The starting design is a nanobody that sits against a bacterial peptidyl-prolyl cis-trans isomerase, touching it with all three CDR loops and part of its framework. Every structure and outcome here is computed, with no measured affinity behind it.

Target: MAEITTESGLIYEDVTPGTGDEAKAGQRVSVHYTGWLTDGTKFDSSKDRNDPFAFPLGAGHVIKGWDEGVQGMKTGGVRKLTIPPHLGYGARGAGGVIPPNATLVFEVELLQVS

Starting binder: QLQLVESGGGLVQPGGSLRLSCEASGSISINILMAWYRQAPGKQRELVAWINSGGRTNYADSVKGRFTISRDNAKNTVYLQMNSLRPEDTAIYYCAASQIINVRDREHWGKGTPVTVSS

Predicted starting complex, target first:
Amino acid sequence: MAEITTESGLIYEDVTPGTGDEAKAGQRVSVHYTGWLTDGTKFDSSKDRNDPFAFPLGAGHVIKGWDEGVQGMKTGGVRKLTIPPHLGYGARGAGGVIPPNATLVFEVELLQVS
Amino acid sequence: QLQLVESGGGLVQPGGSLRLSCEASGSISINILMAWYRQAPGKQRELVAWINSGGRTNYADSVKGRFTISRDNAKNTVYLQMNSLRPEDTAIYYCAASQIINVRDREHWGKGTPVTVSS
Repeated sequence: MAEITTESGLIYEDVTPGTGDEAKAGQRVSVHYTGWLTDGTKFDSSKDRNDPFAFPLGAGHVIKGWDEGVQGMKTGGVRKLTIPPHLGYGARGAGGVIPPNATLVFEVELLQVS
Repeated sequence: QLQLVESGGGLVQPGGSLRLSCEASGSISINILMAWYRQAPGKQRELVAWINSGGRTNYADSVKGRFTISRDNAKNTVYLQMNSLRPEDTAIYYCAASQIINVRDREHWGKGTPVTVSS
């Protein structure tokens, strides 16, 4: 699938296109995800705990790159997100686990839209 | 609601060892990102080590080779084994649980356990 760079600087690629319902802002979505730093360090995965993560899409409950990047996914799809710092945790980072000015890489699998 | 209670701190001589424990209670699995931080007097809190849900670990450069983080899911407890302790390791050590992606409820913190490395 083709890699797309949006106006915000978000980069995404549909690794597996979904065939089900499309995720739109204002809906609740359930996902599995894995997140890495650009050096390959895996810092988190919902799959490791077999516990899908649900959130209201477009509501600021997650980092900006997710609120933008999950929109338009279809259920059953897997999307790779490359999230520049301004759409992630910026210069502050997150608790020392995410360093300042980090680019983040995620694979997100959309499980459900409701 | 997550409660994290650290224990195992104390006074130890340089070159000595301590094992810190962080027991989680409430409705919480510790099979998420767990971390140890420390804060020395007059300094900002700094990351010491973390362990993710898959068991991958990461350490601050200042403690690599001396400290080991581990998790026992059956006991709902995270450990920090601290070997070859130095006076600069003196700090209050805090356990934290983190859901990095959830910006509304990202971190839960324990009360801390003091460690003093002194002759």

Numbering is sequential along each chain, and all edits are to the binder. In CDR3, Ile101 nestles among the target's aromatic Tyr33, Phe53, Trp66 and Phe106. CDR2 hydrogen-bonds to target Lys42, Ser45 and Asp48, while binder Leu33 and Trp50 rest on target Val97.

## Positions 32, 102 and 103

Does a mutant combining isoleucine 32 to threonine, asparagine 102 to serine and valine 103 to alanine outperform the start?

No, it is predicted to underperform, so the start remains the working design. Originally, Ile32 in CDR1 touches target Arg49, while in CDR3 Asn102 meets target Phe53 and Val103 meets target His61, Val62 and Ile63. Smaller side chains may lose packing, but the mutant's pose is uncertain and no single edit can be blamed.

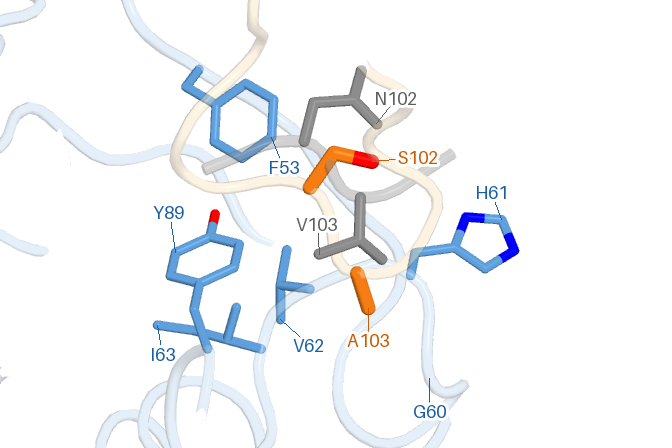
Valine 103 to alanine and asparagine 102 to serine, with old side chains gray, new ones orange, and target residues including Phe53 and His61 blue. Dashes in these pictures mark polar contacts in a single prediction; a bond that most other predictions lack is treated as absent in the text.

## Position 33 in CDR1

Does leucine 33 to isoleucine raise, lower or preserve binding?

It lowers predicted binding. Both side chains touch target Val97, but binder Tyr37 loses its packing against target Gly95, and binder Ser53 its hydrogen bond to the target's Ser45 backbone. Binder Arg106 also nears the like-charged target Arg92. Branching closer to the backbone may shift the overall fit.

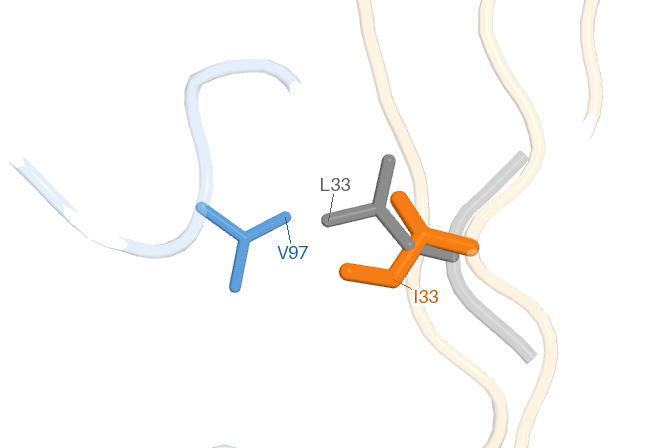
Leucine 33 to isoleucine beside target Val97, with the old binder overlaid on the new pose.

## A charge at 33

Would you expect leucine 33 to lysine to help engagement?

No, it is expected to hinder it greatly. The mutant cannot be placed reliably, though a charged side chain plausibly suits the target's nonpolar Val97 less well than leucine does.

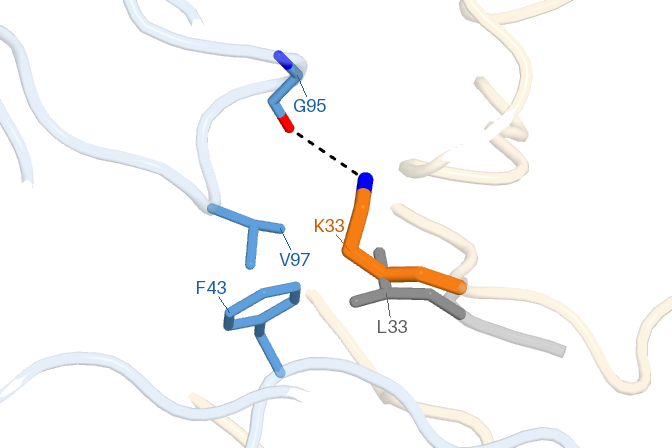
Leucine 33 to lysine near target Phe43, Gly95 and Val97.

## Position 31 in CDR1

How does asparagine 31 to glutamate look for binding?

Poor: predicted binding deteriorates. Asn31 only grazes target Asp48 and Arg49, whereas Glu31 lies against that arginine and hydrogen-bonds to it through its own backbone. Binder Ser53 also gains a hydrogen bond to target Asp44. These gains do not explain the decline.

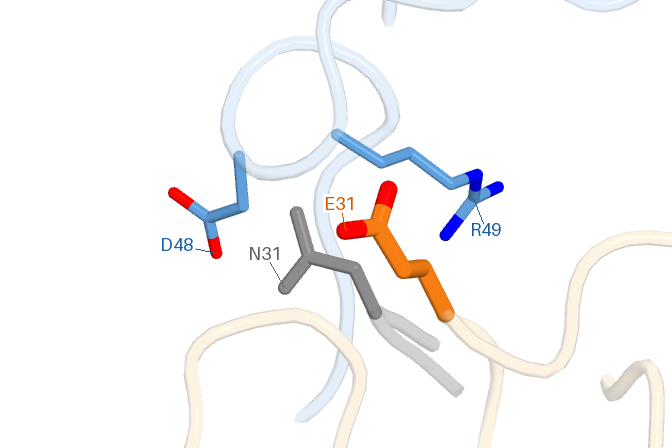
Asparagine 31 to glutamate beside target Asp48 and Arg49.

## Position 50 in CDR2

Does tryptophan 50 to glutamate improve affinity?

No, predicted affinity drops sharply. Trp50 covers target Thr41 and Val97, and no dependable pose emerges for the mutant. A small, charged carboxylate probably cannot replace that broad ring.

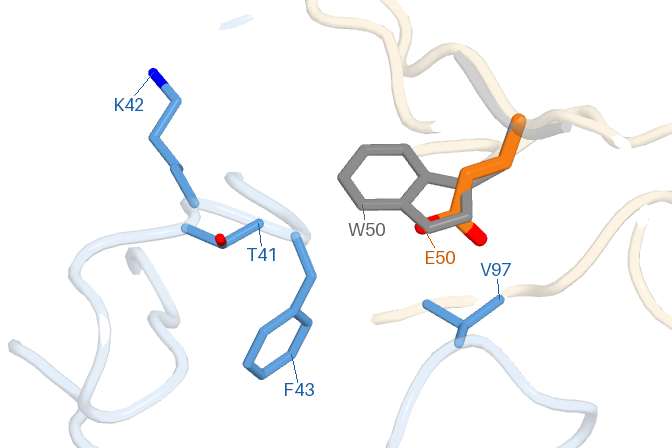
Tryptophan 50 to glutamate, overlaid on the earlier pose, near target Thr41, Phe43 and Val97.

## Position 32 in CDR1

Is isoleucine 32 to aspartate affinity-enhancing, affinity-reducing or neutral?

It is modelled as affinity-reducing. An acid might seem a natural partner for target Arg49, but the pose is too uncertain to show any pairing. Isoleucine's nonpolar contact with that arginine may matter more.

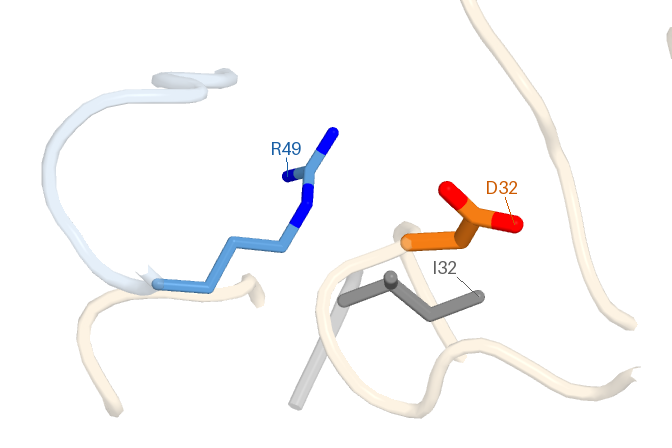
Isoleucine 32 to aspartate beside target Arg49.

## Positions 52, 101 and 106

Do asparagine 52 to phenylalanine, isoleucine 101 to tyrosine and arginine 106 to tyrosine together outperform the working design?

No, the mutant is predicted to fall far short, and its placement is unclear. Beforehand, Asn52 hydrogen-bonds to the target's Lys42 backbone, Ile101 occupies the aromatic pocket, and Arg106 leans on target Tyr89. The new rings may crowd these sites, but their effects cannot be separated.

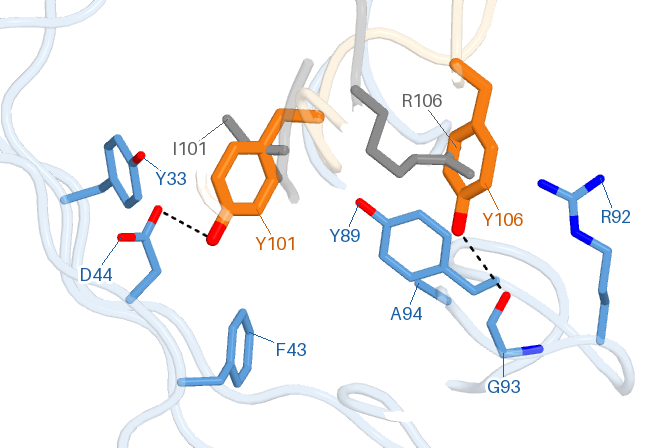
Isoleucine 101 to tyrosine and arginine 106 to tyrosine, with target Tyr33, Phe43 and Tyr89.

## Position 106 in CDR3

Does arginine 106 to tryptophan raise, lower or preserve binding?

It lowers computed binding, leaving no trustworthy pose. A rigid ring may be unable to lie against target Tyr89 as the flexible arginine does.

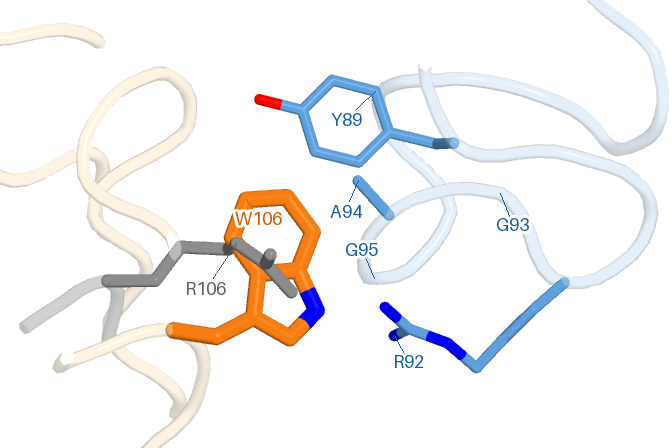
Arginine 106 to tryptophan near target Tyr89 and Arg92.

## Position 52 in CDR2

Would you expect asparagine 52 to isoleucine to help?

No, it is predicted to hinder engagement. The new contacts are uncertain, but isoleucine's side chain cannot make asparagine's hydrogen bond to the target's Lys42 backbone, a likely cost.

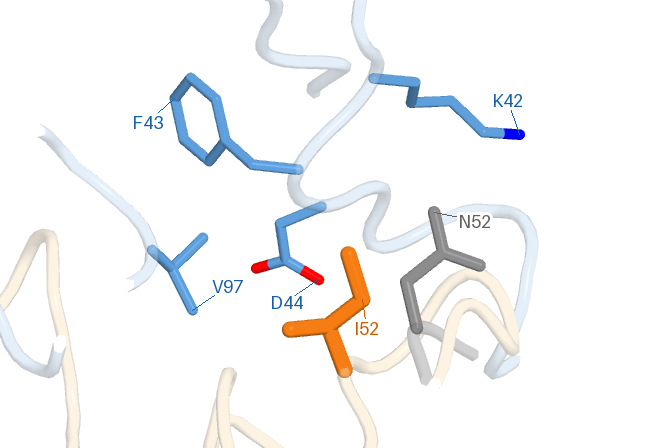
Asparagine 52 to isoleucine near target Lys42, Phe43 and Asp44.

## Methionine at 106

How does arginine 106 to methionine look?

Very poor: modelled binding deteriorates steeply, without a settled pose. Methionine is flexible, so rigidity cannot explain both single edits here. Each removes the positively charged group, which may interact favorably with the ring of target Tyr89.

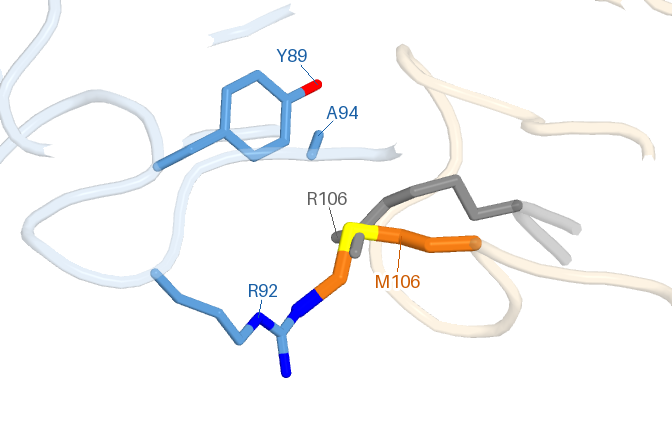
Arginine 106 to methionine near target Tyr89, Arg92 and Ala94.

## A longer acid at 32

Does isoleucine 32 to glutamate improve affinity?

No, predicted affinity drops, and the pose is again doubtful. Neither acid matches isoleucine, which supports the inference that packing against target Arg49 counts for more here than opposite charge.

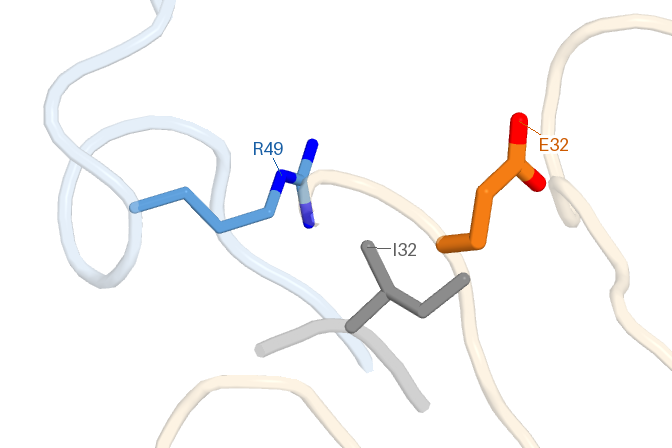
Isoleucine 32 to glutamate beside target Arg49.

## Positions 32, 54 and 104

How would you classify isoleucine 32 to tyrosine, glycine 54 to methionine and arginine 104 to tyrosine together?

As strongly affinity-reducing, by prediction. In the working design, Ile32 touches target Arg49, the Gly54 backbone hydrogen-bonds to target Asp48, and Arg104 bonds to the backbone of target Ala59 and Gly60. With all three loops edited and no reliable pose, the cause stays open.

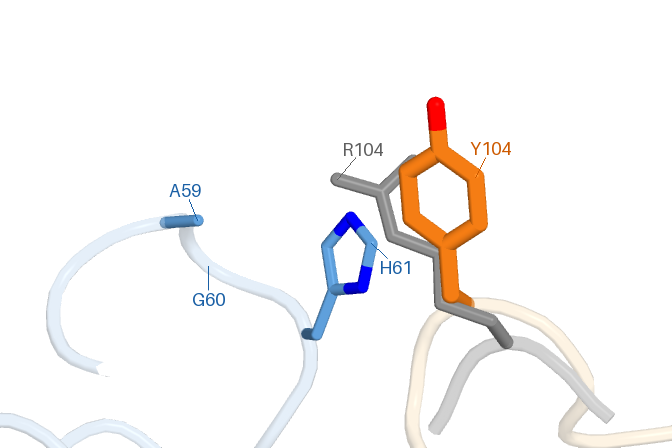
Arginine 104 to tyrosine near target Ala59, Gly60 and His61.

## Position 98 in CDR3

Does the serine 98 to isoleucine mutant outperform the working design?

Yes, it is predicted to, and it becomes the working design. Neither residue makes steady contact with the target, and binder Arg104 loses its bond to the target's Ala59 backbone, so contacts do not explain the gain. Isoleucine might support the loop from within.

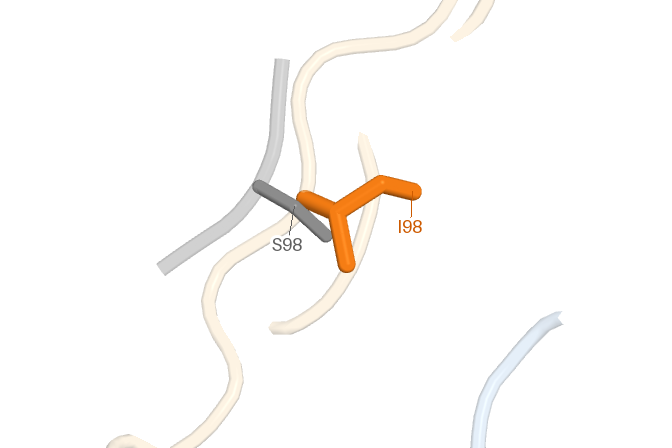
Serine 98 to isoleucine, with no target residue near enough to draw.

## Position 103 in CDR3

Does valine 103 to alanine alone raise, lower or preserve binding?

It roughly preserves predicted binding and is not carried forward. Alanine gives up packing against target His61 and Ile63, but still touches target Val62 and keeps the backbone-to-backbone hydrogen bond with target His61. Binder Ile101 gains a similar bond with target Ile63. Backbone pairing may matter more here than side-chain size.

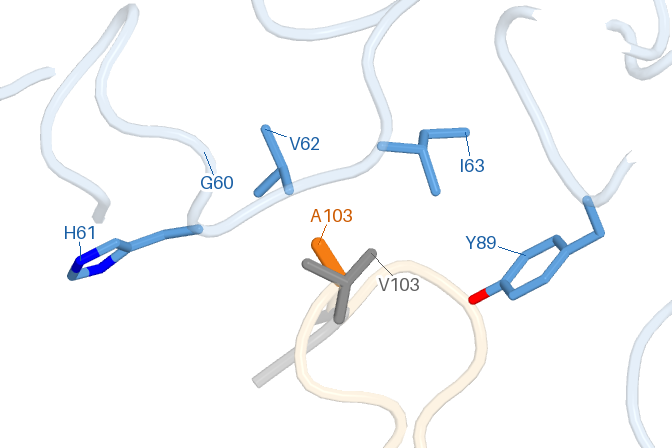
Valine 103 to alanine beside target His61, Val62 and Ile63.

## Position 53 in CDR2

Would you expect serine 53 to asparagine to help?

No, it is expected to hinder engagement. Both residues touch target Arg49, but asparagine loses the hydrogen bond to the target's Ser45 backbone. Serine's short hydroxyl apparently fits better, and a backbone bond gained between binder Ile101 and target Ile63 does not seem to compensate.

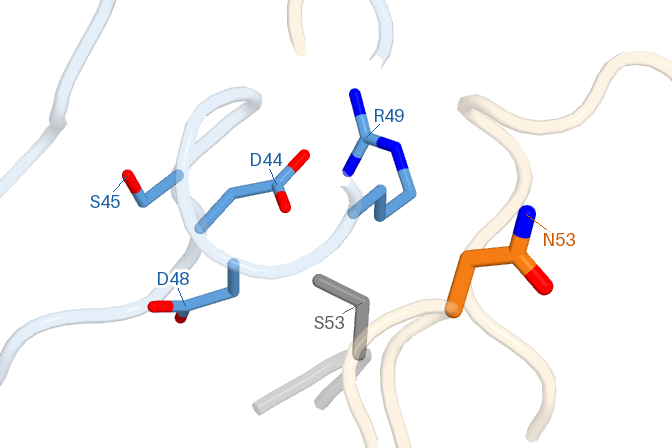
Serine 53 to asparagine among target Asp44, Ser45, Asp48 and Arg49.

## Position 56 in CDR2

How does arginine 56 to glycine look?

Promising: predicted binding improves, and the edit joins the working design. Arg56 lies against target Lys42, while glycine makes no lasting contact, so the edit may relieve repulsion between positive charges. Binder Ser53 gains a hydrogen bond to target Asp48 and binder Ile101 a backbone bond to target Ile63, although binder Ile100 leaves target Val97.

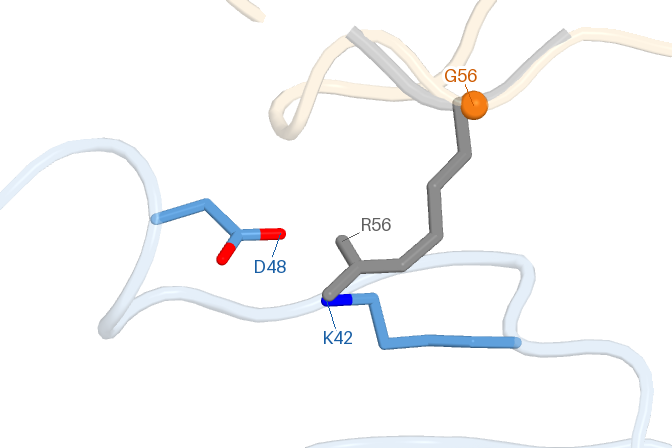
Arginine 56 to glycine near target Lys42 and Asp48.

## Positions 33, 57 and 101

Do leucine 33 to isoleucine, threonine 57 to alanine and isoleucine 101 to leucine together improve affinity?

Yes, predicted affinity improves, and all three are kept. Ile33 retains leucine's contacts with target Phe43 and Val97 and adds target Asp44. Position 57 in CDR2 has no steady contact either way. Leu101 stays in the aromatic pocket, trading target Val62 for Phe53 and losing the backbone bond to target Ile63.

Elsewhere, binder Asn31 and Ser53 gain hydrogen bonds to target Arg49 and Asp44 respectively, while binder Val103 and Arg104 let go of target Ile63 and His61. No edit can take sole credit, and Ile33 alone fares worse in the starting design.

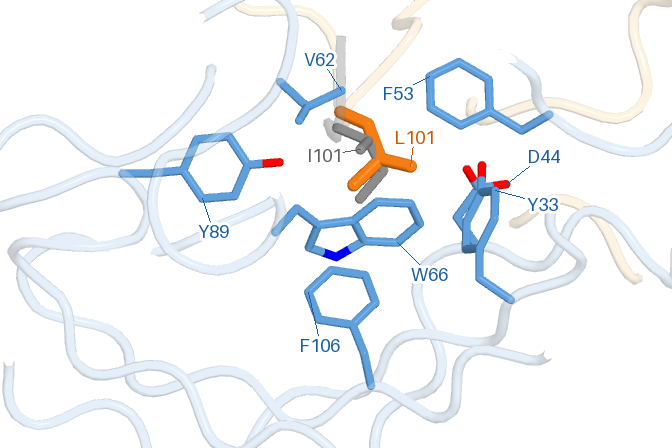
Isoleucine 101 to leucine among target Tyr33, Phe53, Trp66 and Phe106.

## The resulting design

The best design carries leucine 33 to isoleucine, arginine 56 to glycine, threonine 57 to alanine, serine 98 to isoleucine and isoleucine 101 to leucine. It is predicted to bind far better than the start, with a confidently modelled interface.

Final binder: QLQLVESGGGLVQPGGSLRLSCEASGSISINIIMAWYRQAPGKQRELVAWINSGGGANYADSVKGRFTISRDNAKNTVYLQMNSLRPEDTAIYYCAAIQILNVRDREHWGKGTPVTVSS

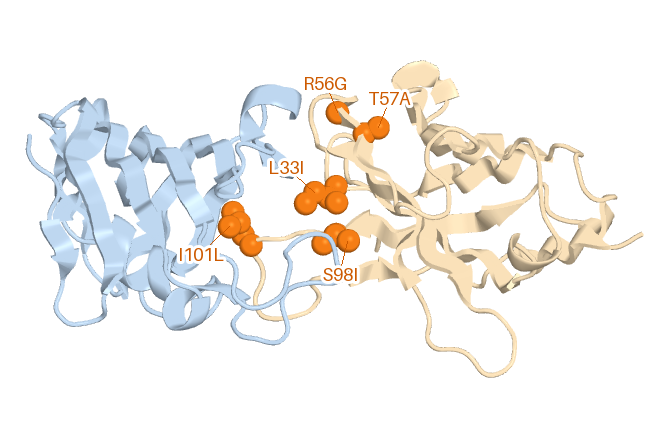
The final complex, with the target pale blue, the binder pale orange and side chains that differ from the start as orange spheres.

## What does this target want?

The predictions favor a binder with an aliphatic residue at 101 in the aromatic pocket, flanked by Ile100, and with nonpolar side chains at 33 and 50 over target Phe43 and Val97. They favor keeping Asn52 and Ser53 for hydrogen bonds, Ile32 against target Arg49, and Arg106 against target Tyr89. Binder Gly56 and Ile98 help without steady contact, and position 103 tolerates alanine.

They disfavor lysine at 33, acids at 31, 32 or 50, isoleucine at 52, asparagine at 53, and tryptophan or methionine at 106. Both mutants that add several aromatic rings at once are also predicted to bind far worse.